# Editing an antibody Fv against Q2FT37

Our target is the protein with UniProt accession Q2FT37, shown here in whole or in part: MGHHLKRVVSPKSWGIPRKTDKFVTKTSPGPHNKNALPIVVWARDQMGIVRNMKEAKHVLREREIIVNGRPVRHPDMGIGIFDIVSIPKSGKHYRILRDKKGRHVTIPIDEDAASSRLVKITNKTIVKGGRIQLNLRDGSNVLTDKQYKSGDSIVLSLKEGQKNEIIDHFPFQPGNMAMIIGGKHSGVVGRIIEHIPVPGSLPNRVILKDESSGESFETIDEYVVMVGRESPAIDRWGIEE

Its site brings together helices, strands and loops, with hydrophobic side chains lying among charged ones.

We start from this antibody Fv: VH: QVQLVQSGAEVKKPGASVKVSCKASGYTFTGYQMHWVRQAPGQGLEWVGWINPLSGGTWYAQKFQGRVTMTRDTSISTAYMELSRLRSDDTAVYYCAREYDMMRGYMDYWGRGTLVTVSS VL: QAVLTQPPSVSGAPGQRVTISCTGSSSNIGADFDVHWYQQLPGTAPKLLIYGNSNRPSGVPDRFSGSKSGTSASLAITGLQAEDEADYYCQSYDYSLAGYVFGGGTQLTVL

The predicted pose of the binder on its target:
């Protein structure tokens, strides 16, 4: 189903002019939820790659834009933080990040950096044969024989012949580094101090230390994405301190 | 009609910096990527880097990493290239060149070039 | 040495056909990156001649043509004219250098 813009109520994280069109296009259910950026907004309004919806549809039909290793065909497909967006014919690759004000930013990266992606595990399911299916924040899944937990991050290969192989793992645990992807502290990089389980339907709480200020803060586990172990992997992802 | 008007020739001493400007007209400045390409006297073309004038994102050739900074001012449709710690082998004509978009990797319009001479 | 190799010069008489080669490697043309061609008349900036291997922009005569095969590309000029005397550069992308690369240039002389 298509989306429309309400210009005065569009998420500020999209960074678009509020006077040109309109609309909170409600993003499709799926990865990155309400903060997902439609690929057309990214291509037309943030990057200037296309000038209008007709050109956007043509570019997508021709499979010229690759997101996380797969061609995007629909202009309302959502992209978000840590997604890899590539324009292979010109050798251009990008990672979607957030700045310190929580706005989406697009960081140019080289082909090596574009050959893998960071993704959070949202839950897991036992499937036929007793195998473990990891269900990922982007709506995809991966089968594994290894022990991973909800809230962990994994690094998936995007290389031909190795797609979706798990090549690294960042456990959700005290001492490890995380980036906050929502709420008041969106865009902050911090070290996990404590995970506080909350009974019932309320979100679990997480206490972190902001690495740049040294101050502690609290958020909910939904907003926490692990980006490293004890040693920060900040340069690996292009995150500013 | 598309025009890329560059700043005038510069003479600099080794160790100095130079900032070359490229003012665009005849098209929507933020809809096309801007490249910088240089040509030493009697030599071929050498790519320096690009800037996306809408997002401000940049990408530099490895040779210039750490010495070049590309910026733009969208209110006056102008791209800039600053090259620091100049040495004599930086003497060249520096061109700005518009990429058709961010997808094709070719430069469809070129400025006339700015001669930068680095001499003691 | 230029990443893309071109002959330093070629020549031909008016009306003849000449070709200019552009030889790359597996990290550029051989990785299926497009090849573009530029004409540089003496004392002027380069001008786009061929893009996307074989496409001519508006205003470029159909006697200019381009092709790509394997790790190499070729520019052909038929019906050679005196005004074709110029330097010609091929250009592509190289993923190991993470950047755009030009050939060393070919000086075309019309005899």
């Amino acid at each position: 189903m298509g989306h429309h813009l309400k210009r005065v109520v569009s998420p500020k994280s999209w960074g678009i002019p509020r006077k040109t069109d309109k609309f909170v296009t409600k993003t499709s259910p799926g990865p990155h939820n309400k903060n997902a950026l439609p690929i057309v907004v990214w291509a037309r309004d943030q990057m200037g790659i296309v000038r209008n919806m007709k050109e956007a549809k043509h570019v997508l039909r021709e499979r010229e834009i690759i997101v996380n290793g797969r061609p995007v065909r629909h202009p309302d497909m959502g992209i978000g933080i840590f997604d890899i967006v590539s324009i292979p014919k010109s050798g251009k690759h990008y990672r979607i990040l957030r700045d310190k004000k929580g706005r989406h930013v697009t960081i140019p990266i080289d082909e090596d950096a574009a050959s893998s992606r960071l993704v959070k595990i949202t839950n897991k399911t036992i499937v036929k044969g007793g195998r473990i299916q990891l269900n990922l924040r982007d709506g995809s899944n991966v089968l594994t024989d290894k022990q991973y937990k909800s809230g962990d991050s994994i690094v998936l290969s995007l290389k031909e012949g190795q797609k979706n192989e798990i090549i690294d793992h960042f456990p959700f645990q005290p001492g490890n580094m995380a980036m906050i992807i929502g709420g008041k502290h969106s865009g902050v990089v911090g070290r996990i101090i404590e995970h506080i389980p909350v009974p019932g339907s309320l979100p679990n709480r997480v206490i972190l230390k902001d690495e740049s200020s040294g101050e502690s803060f609290e958020t909910i586990d939904e907003y926490v994405v692990m980006v490293g172990r004890e040693s920060p992997a900040i340069d690996r992802w292009g995150i500013e301190e | 009609q598309v025009q890329l008007v560059q700043s005038g020739a510069e003479v600099k001493k080794p160790g100095a910096s130079v900032k070359v400007s490229c003012k665009a007209s005849g098209y929507t400045f933020t809809g096309y990527q801007m490249h910088w390409v240089r040509q030493a006297p009697g030599q071929g073309l050498e790519w320096v880097g690009w800037i996306n004038p809408l997002s401000g994102g940049t990408w530099y050739a490895q040779k210039f990493q750490g010495r070049v900074t590309m910026t733009r001012d969208t209110s006056i449709s102008t791209a800039y290239m600053e090259l620091s710690r100049l040495r004599s082998d930086d003497t060249a004509v520096y061109y700005c060149a518009r990429e058709y978009d961010m997808m094709r990797g070719y430069m469809d319009y070129w400025g006339r070039g700015t001669l930068v001479t680095v001499s003691s | 040495q230029a990443v893309l190799t071109q002959p330093p010069s070629v020549s031909g008489a008016p009306g003849q056909r000449v070709t200019i080669s552009c030889t790359g490697s597996s990290s550029n043309i051989g990785a299926d990156f497009d090849v573009h061609w530029y004409q540089q008349l003496p004392g002027t900036a380069p001008k786009l001649l061929i893009y996307g291997n074989s496409n001519r922009p508006s205003g470029v005569p159909d006697r200019f043509s381009g092709s790509k095969s394997g790790t190499s590309a070729s520019l052909a000029i038929t019906g050679l004219q005196a005004e074709d005397e110029a330097d010609y550069y091929c250009q592509s992308y190289d993923y190991s250098l993470a950047g755009y690369v030009f050939g060393g240039g070919t000086q075309l002389t019309v005899l």

Every structure and outcome here is computed, not measured. Numbering runs sequentially along each chain. Binder residues carry VH or VL, and the rest are the target's. Each step edits the parent, our best design so far.

1. We begin with VL Y93H, in CDR-L3, where tyrosine rests against G91 and hydrogen-bonds to its backbone. If we introduce this edit, what we see is far looser predicted binding. No reliable pose emerges, but histidine may be too short to make the same bond. We keep tyrosine.

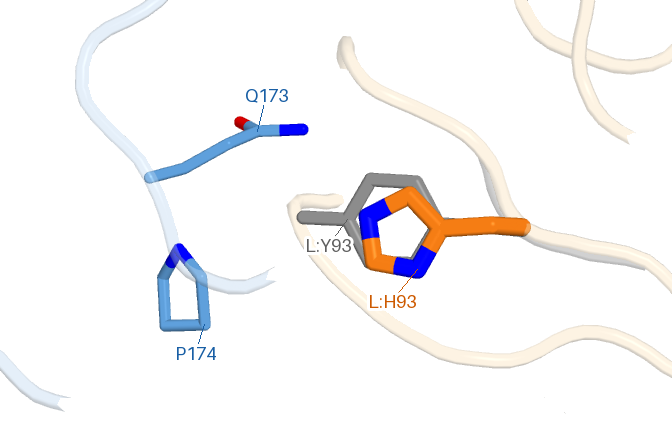
VL Y93H near target Q173 and P174, with the old binder laid onto the new pose, the old side chain gray, the new one orange and target residues blue. Dashes in these pictures mark polar contacts in a single prediction; the text follows the consensus of the predictions, so the two can differ.

2. Next is VH M102W, in CDR-H3, where methionine touches I49 and its backbone hydrogen-bonds to K92. For this variant, predicted affinity stays about level with the parent. Tryptophan adds contact with G48 and a backbone bond to S90, but VH D101 comes close to the similarly charged E64, perhaps offsetting those gains. The parent stays.

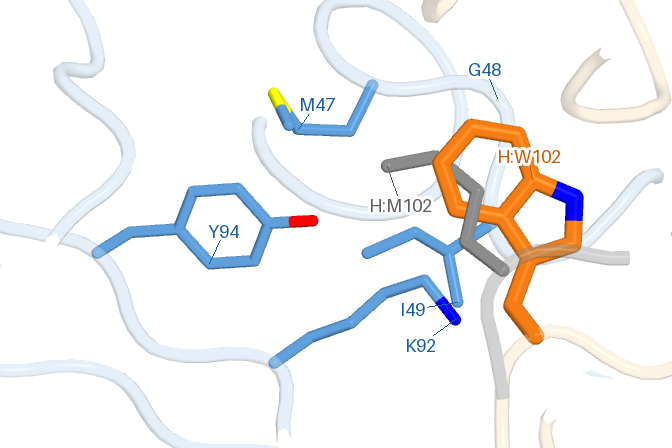
VH M102W with target M47, G48, I49, K92 and Y94.

3. VH L54W replaces a CDR-H2 leucine lying against the helix residues Q46 and M47. With this variant, binding is expected to decrease. The binder cannot be placed with confidence, so crowding by the larger ring is only a guess. We keep leucine.

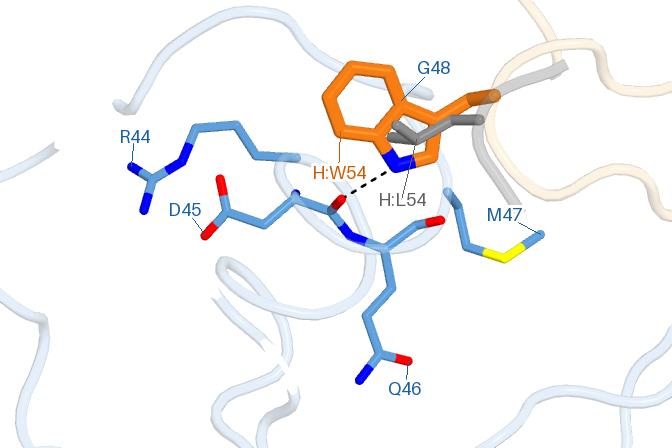
VH L54W beside target R44 through G48.

4. VH M102F returns to the methionine that meets I49 and K92. Taken on its own, this edit appears to favor modelled binding strongly, and it joins the parent. Phenylalanine contacts I49, I87, K92 and Y94, with backbone bonds to S90 and K92. Next door, VH M103 gains I65 and a backbone bond to S90, though VH R104 loses its salt bridge to E64. The single ring probably fits this hydrophobic patch better, since neither methionine nor tryptophan engages I87 and Y94 from here.

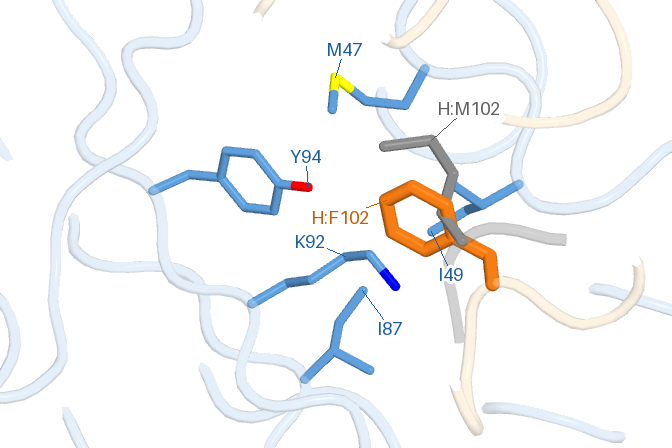
VH M102F with target M47, I49, I87, K92 and Y94.

5. VH Y32W changes a CDR-H1 tyrosine that leans on R51 and hydrogen-bonds to it. If we introduce it, we see looser predicted binding. Tryptophan only grazes R51, and that loss seems to outweigh gains elsewhere, including the restored bridge from VH R104 to E64. Tyrosine stays.

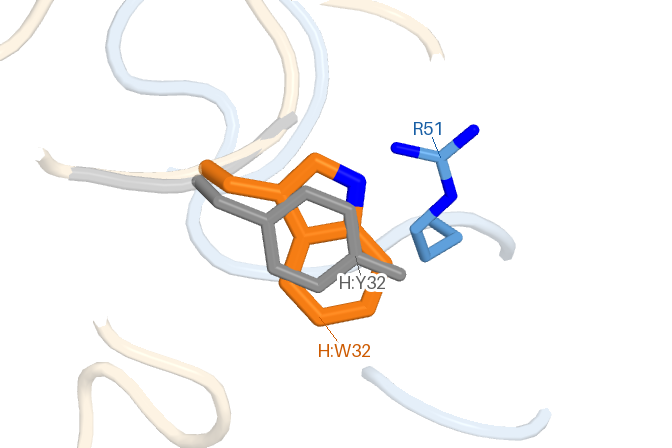
VH Y32W beside target R51.

6. VL A98G removes the methyl group of a CDR-L3 alanine that just brushes D110. For this variant, computed affinity stays roughly level. Glycine has no lasting target contact, while VL F33 gains contact with K89 and VL Y93 with S90. The methyl apparently contributes little, and we keep the parent.

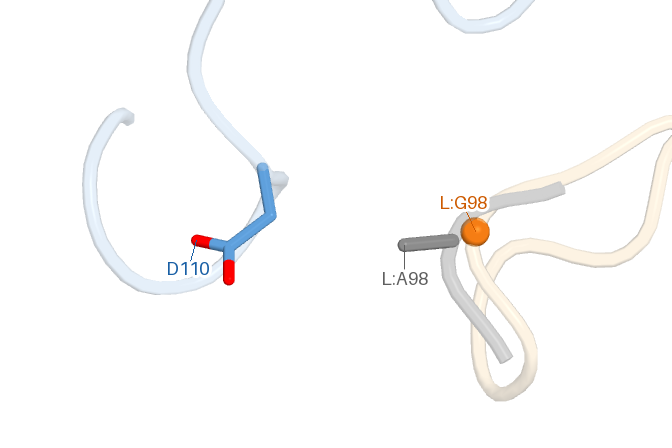
VL A98G beside target D110.

7. VL A98T puts a branched side chain in place of that same alanine at the edge of D110. Here binding is expected to decrease slightly. Threonine sits more fully against D110, but VH W50 loses contact with K92. The extra bulk may shift the fit a little, and we leave this edit behind.

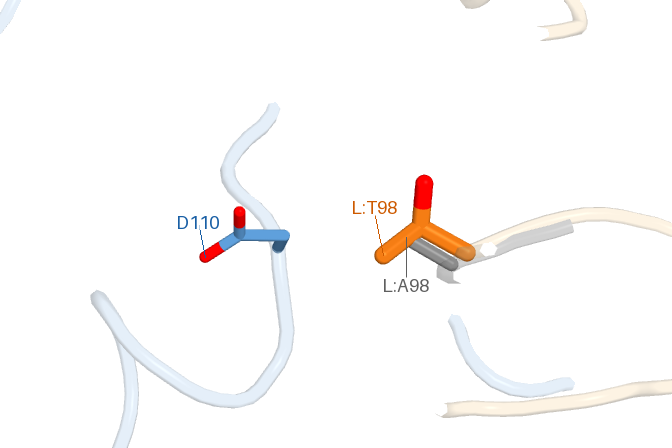
VL A98T beside target D110.

8. VL A98S gives the alanine skimming D110 a hydroxyl. On its own, it appears to favor predicted binding slightly, so we carry it forward. Serine lightly touches D110 and E111, and VH R104 regains its bridge to E64. A small polar group may suit this acidic edge, though such faint contacts explain little.

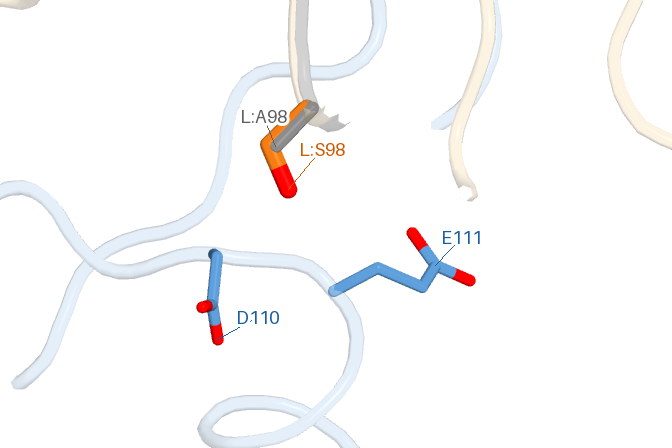
VL A98S with target D110 and E111.

9. VL F33D replaces a CDR-L1 phenylalanine resting against K89. If we introduce it, we see much looser modelled binding, with no dependable pose. Lysine has a long hydrocarbon stem as well as a charge, and a ring probably covers that stem better than aspartate can. In the starting design, VL D34 already pairs with the charge. We keep phenylalanine.

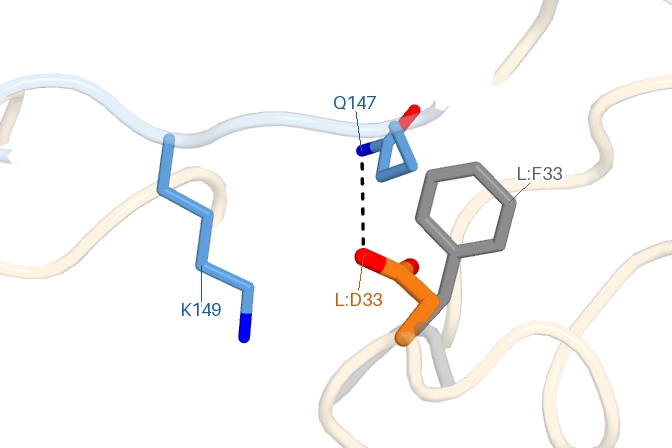
VL F33D near target Q147 and K149, with the old binder laid onto the new pose.

10. VH W59F/M103W makes two edits. The CDR-H2 tryptophan covers P108, I109 and D110, while the CDR-H3 methionine touches I49, V59, E64, I65 and I87 and shares a backbone bond with S90. For this variant, predicted affinity rises sharply, and both edits enter the parent. Each new side chain keeps the same neighbors, although that S90 bond goes and VH Y32 no longer leans on R51. VL Y93 gains a hydrogen bond to E111, and VL S98 settles against D110. Tryptophan may fill the hydrophobic patch more completely, but we cannot credit either edit alone.

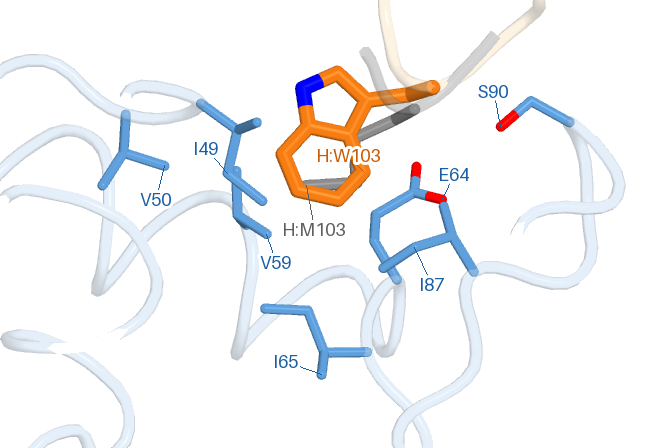
VH M103W with target I49, V59, E64, I65, I87 and S90.

11. VH L54D puts a charge where leucine meets Q46 and M47. With this variant, binding is expected to decrease greatly, and no trustworthy pose remains. Together with the tryptophan result, this suggests a preference for a moderately sized nonpolar side chain. Leucine stays.

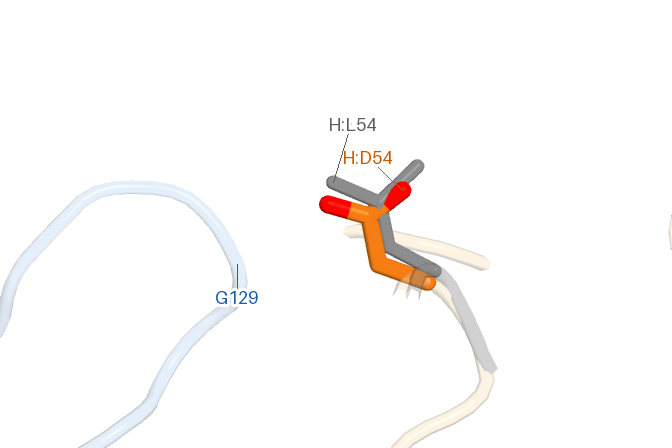
VH L54D near target G129, with the old binder laid onto the new pose.

12. VH L54I/W103A changes both that leucine and the tryptophan spanning I49, V59, E64, I65 and I87. Taken together, the edits appear to disfavor computed binding. Isoleucine holds M47 but loses Q46. Alanine keeps only E64 of those neighbors and recovers the backbone bond to S90. Lost hydrophobic contact is a likely cause, though the two effects cannot be separated. We keep neither.

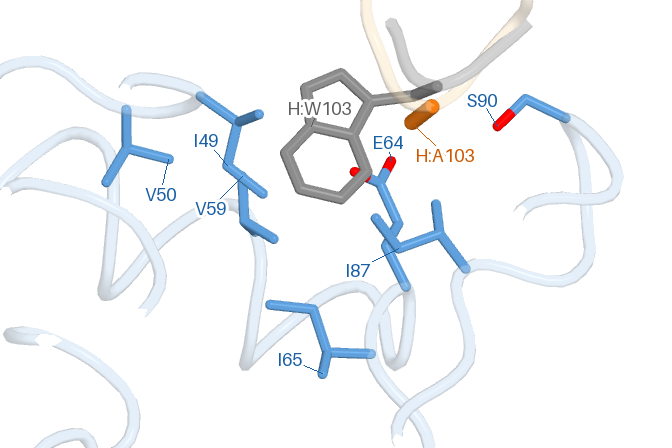
VH W103A with target I49, V59, E64, I65, I87 and S90.

13. VH W103H changes only that tryptophan on the patch around V59 and I87. If we introduce it, we see far looser predicted binding. There is no reliable pose to inspect, but a smaller, more polar ring plausibly suits this greasy surface poorly. Tryptophan stays.

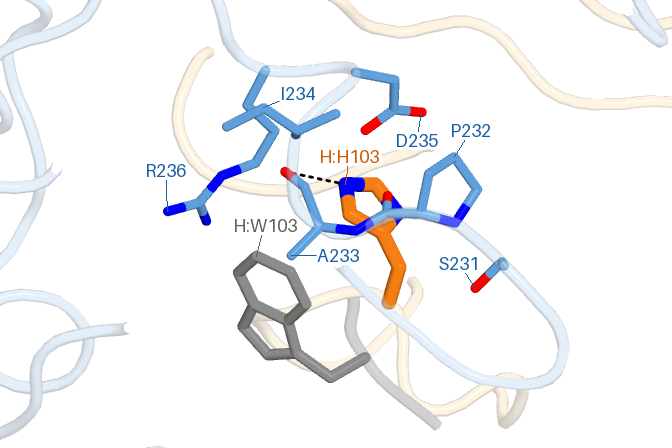
VH W103H near target S231 through R236, with the old binder laid onto the new pose.

14. VH G57L adds a side chain to a CDR-H2 glycine that scarcely reaches P108. For this variant, predicted affinity falls. Leucine contacts M47, Y94, T106 and P108, and VL D32 gains a salt bridge to K89. However, VH F59 loses P108, VH W50 loses K92, and VH G31 loses its backbone bond to R51. The added bulk seems to displace more useful contacts, so we keep glycine.

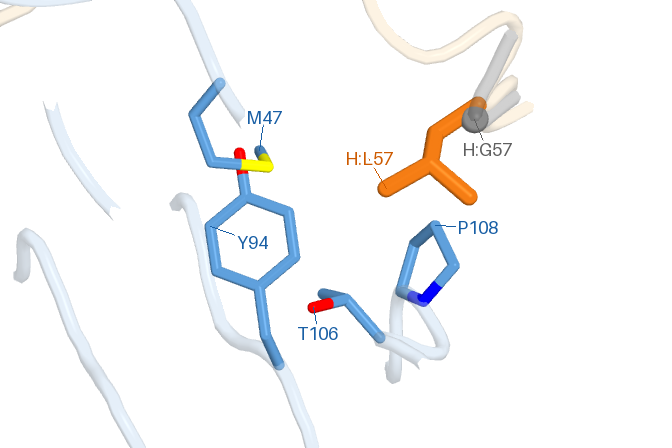
VH G57L with target M47, Y94, T106 and P108.

The best design overall comes from step 10. It carries VH W59F/M102F/M103W and VL A98S, has a confidently modelled interface, and is predicted to bind far better than the start: VH: QVQLVQSGAEVKKPGASVKVSCKASGYTFTGYQMHWVRQAPGQGLEWVGWINPLSGGTFYAQKFQGRVTMTRDTSISTAYMELSRLRSDDTAVYYCAREYDFWRGYMDYWGRGTLVTVSS VL: QAVLTQPPSVSGAPGQRVTISCTGSSSNIGADFDVHWYQQLPGTAPKLLIYGNSNRPSGVPDRFSGSKSGTSASLAITGLQAEDEADYYCQSYDYSLSGYVFGGGTQLTVL

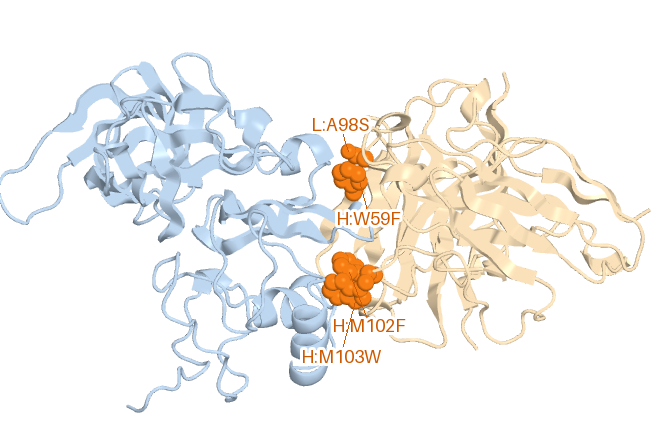
The final complex, with the target pale blue, the binder pale orange and side chains that differ from the start as orange spheres.

So what does this target want? The predictions favor CDR-H3 aromatics on the hydrophobic surface around I49 and I87: phenylalanine at VH 102, the clearest single gain, and tryptophan at VH 103, favored together with phenylalanine at VH 59. Around them, they favor leucine at VH 54, tyrosines at VH 32 and VL 93, phenylalanine at VL 33 and, slightly, serine at VL 98. VH W50, VH E99 and VL Y100 also engage K92, though no step tests them.

The predictions disfavor histidine at VL 93 or VH 103, aspartate at VL 33 or VH 54, and extra bulk at VH 32, VH 54 or VH 57, even where the larger side chain touches more of the target.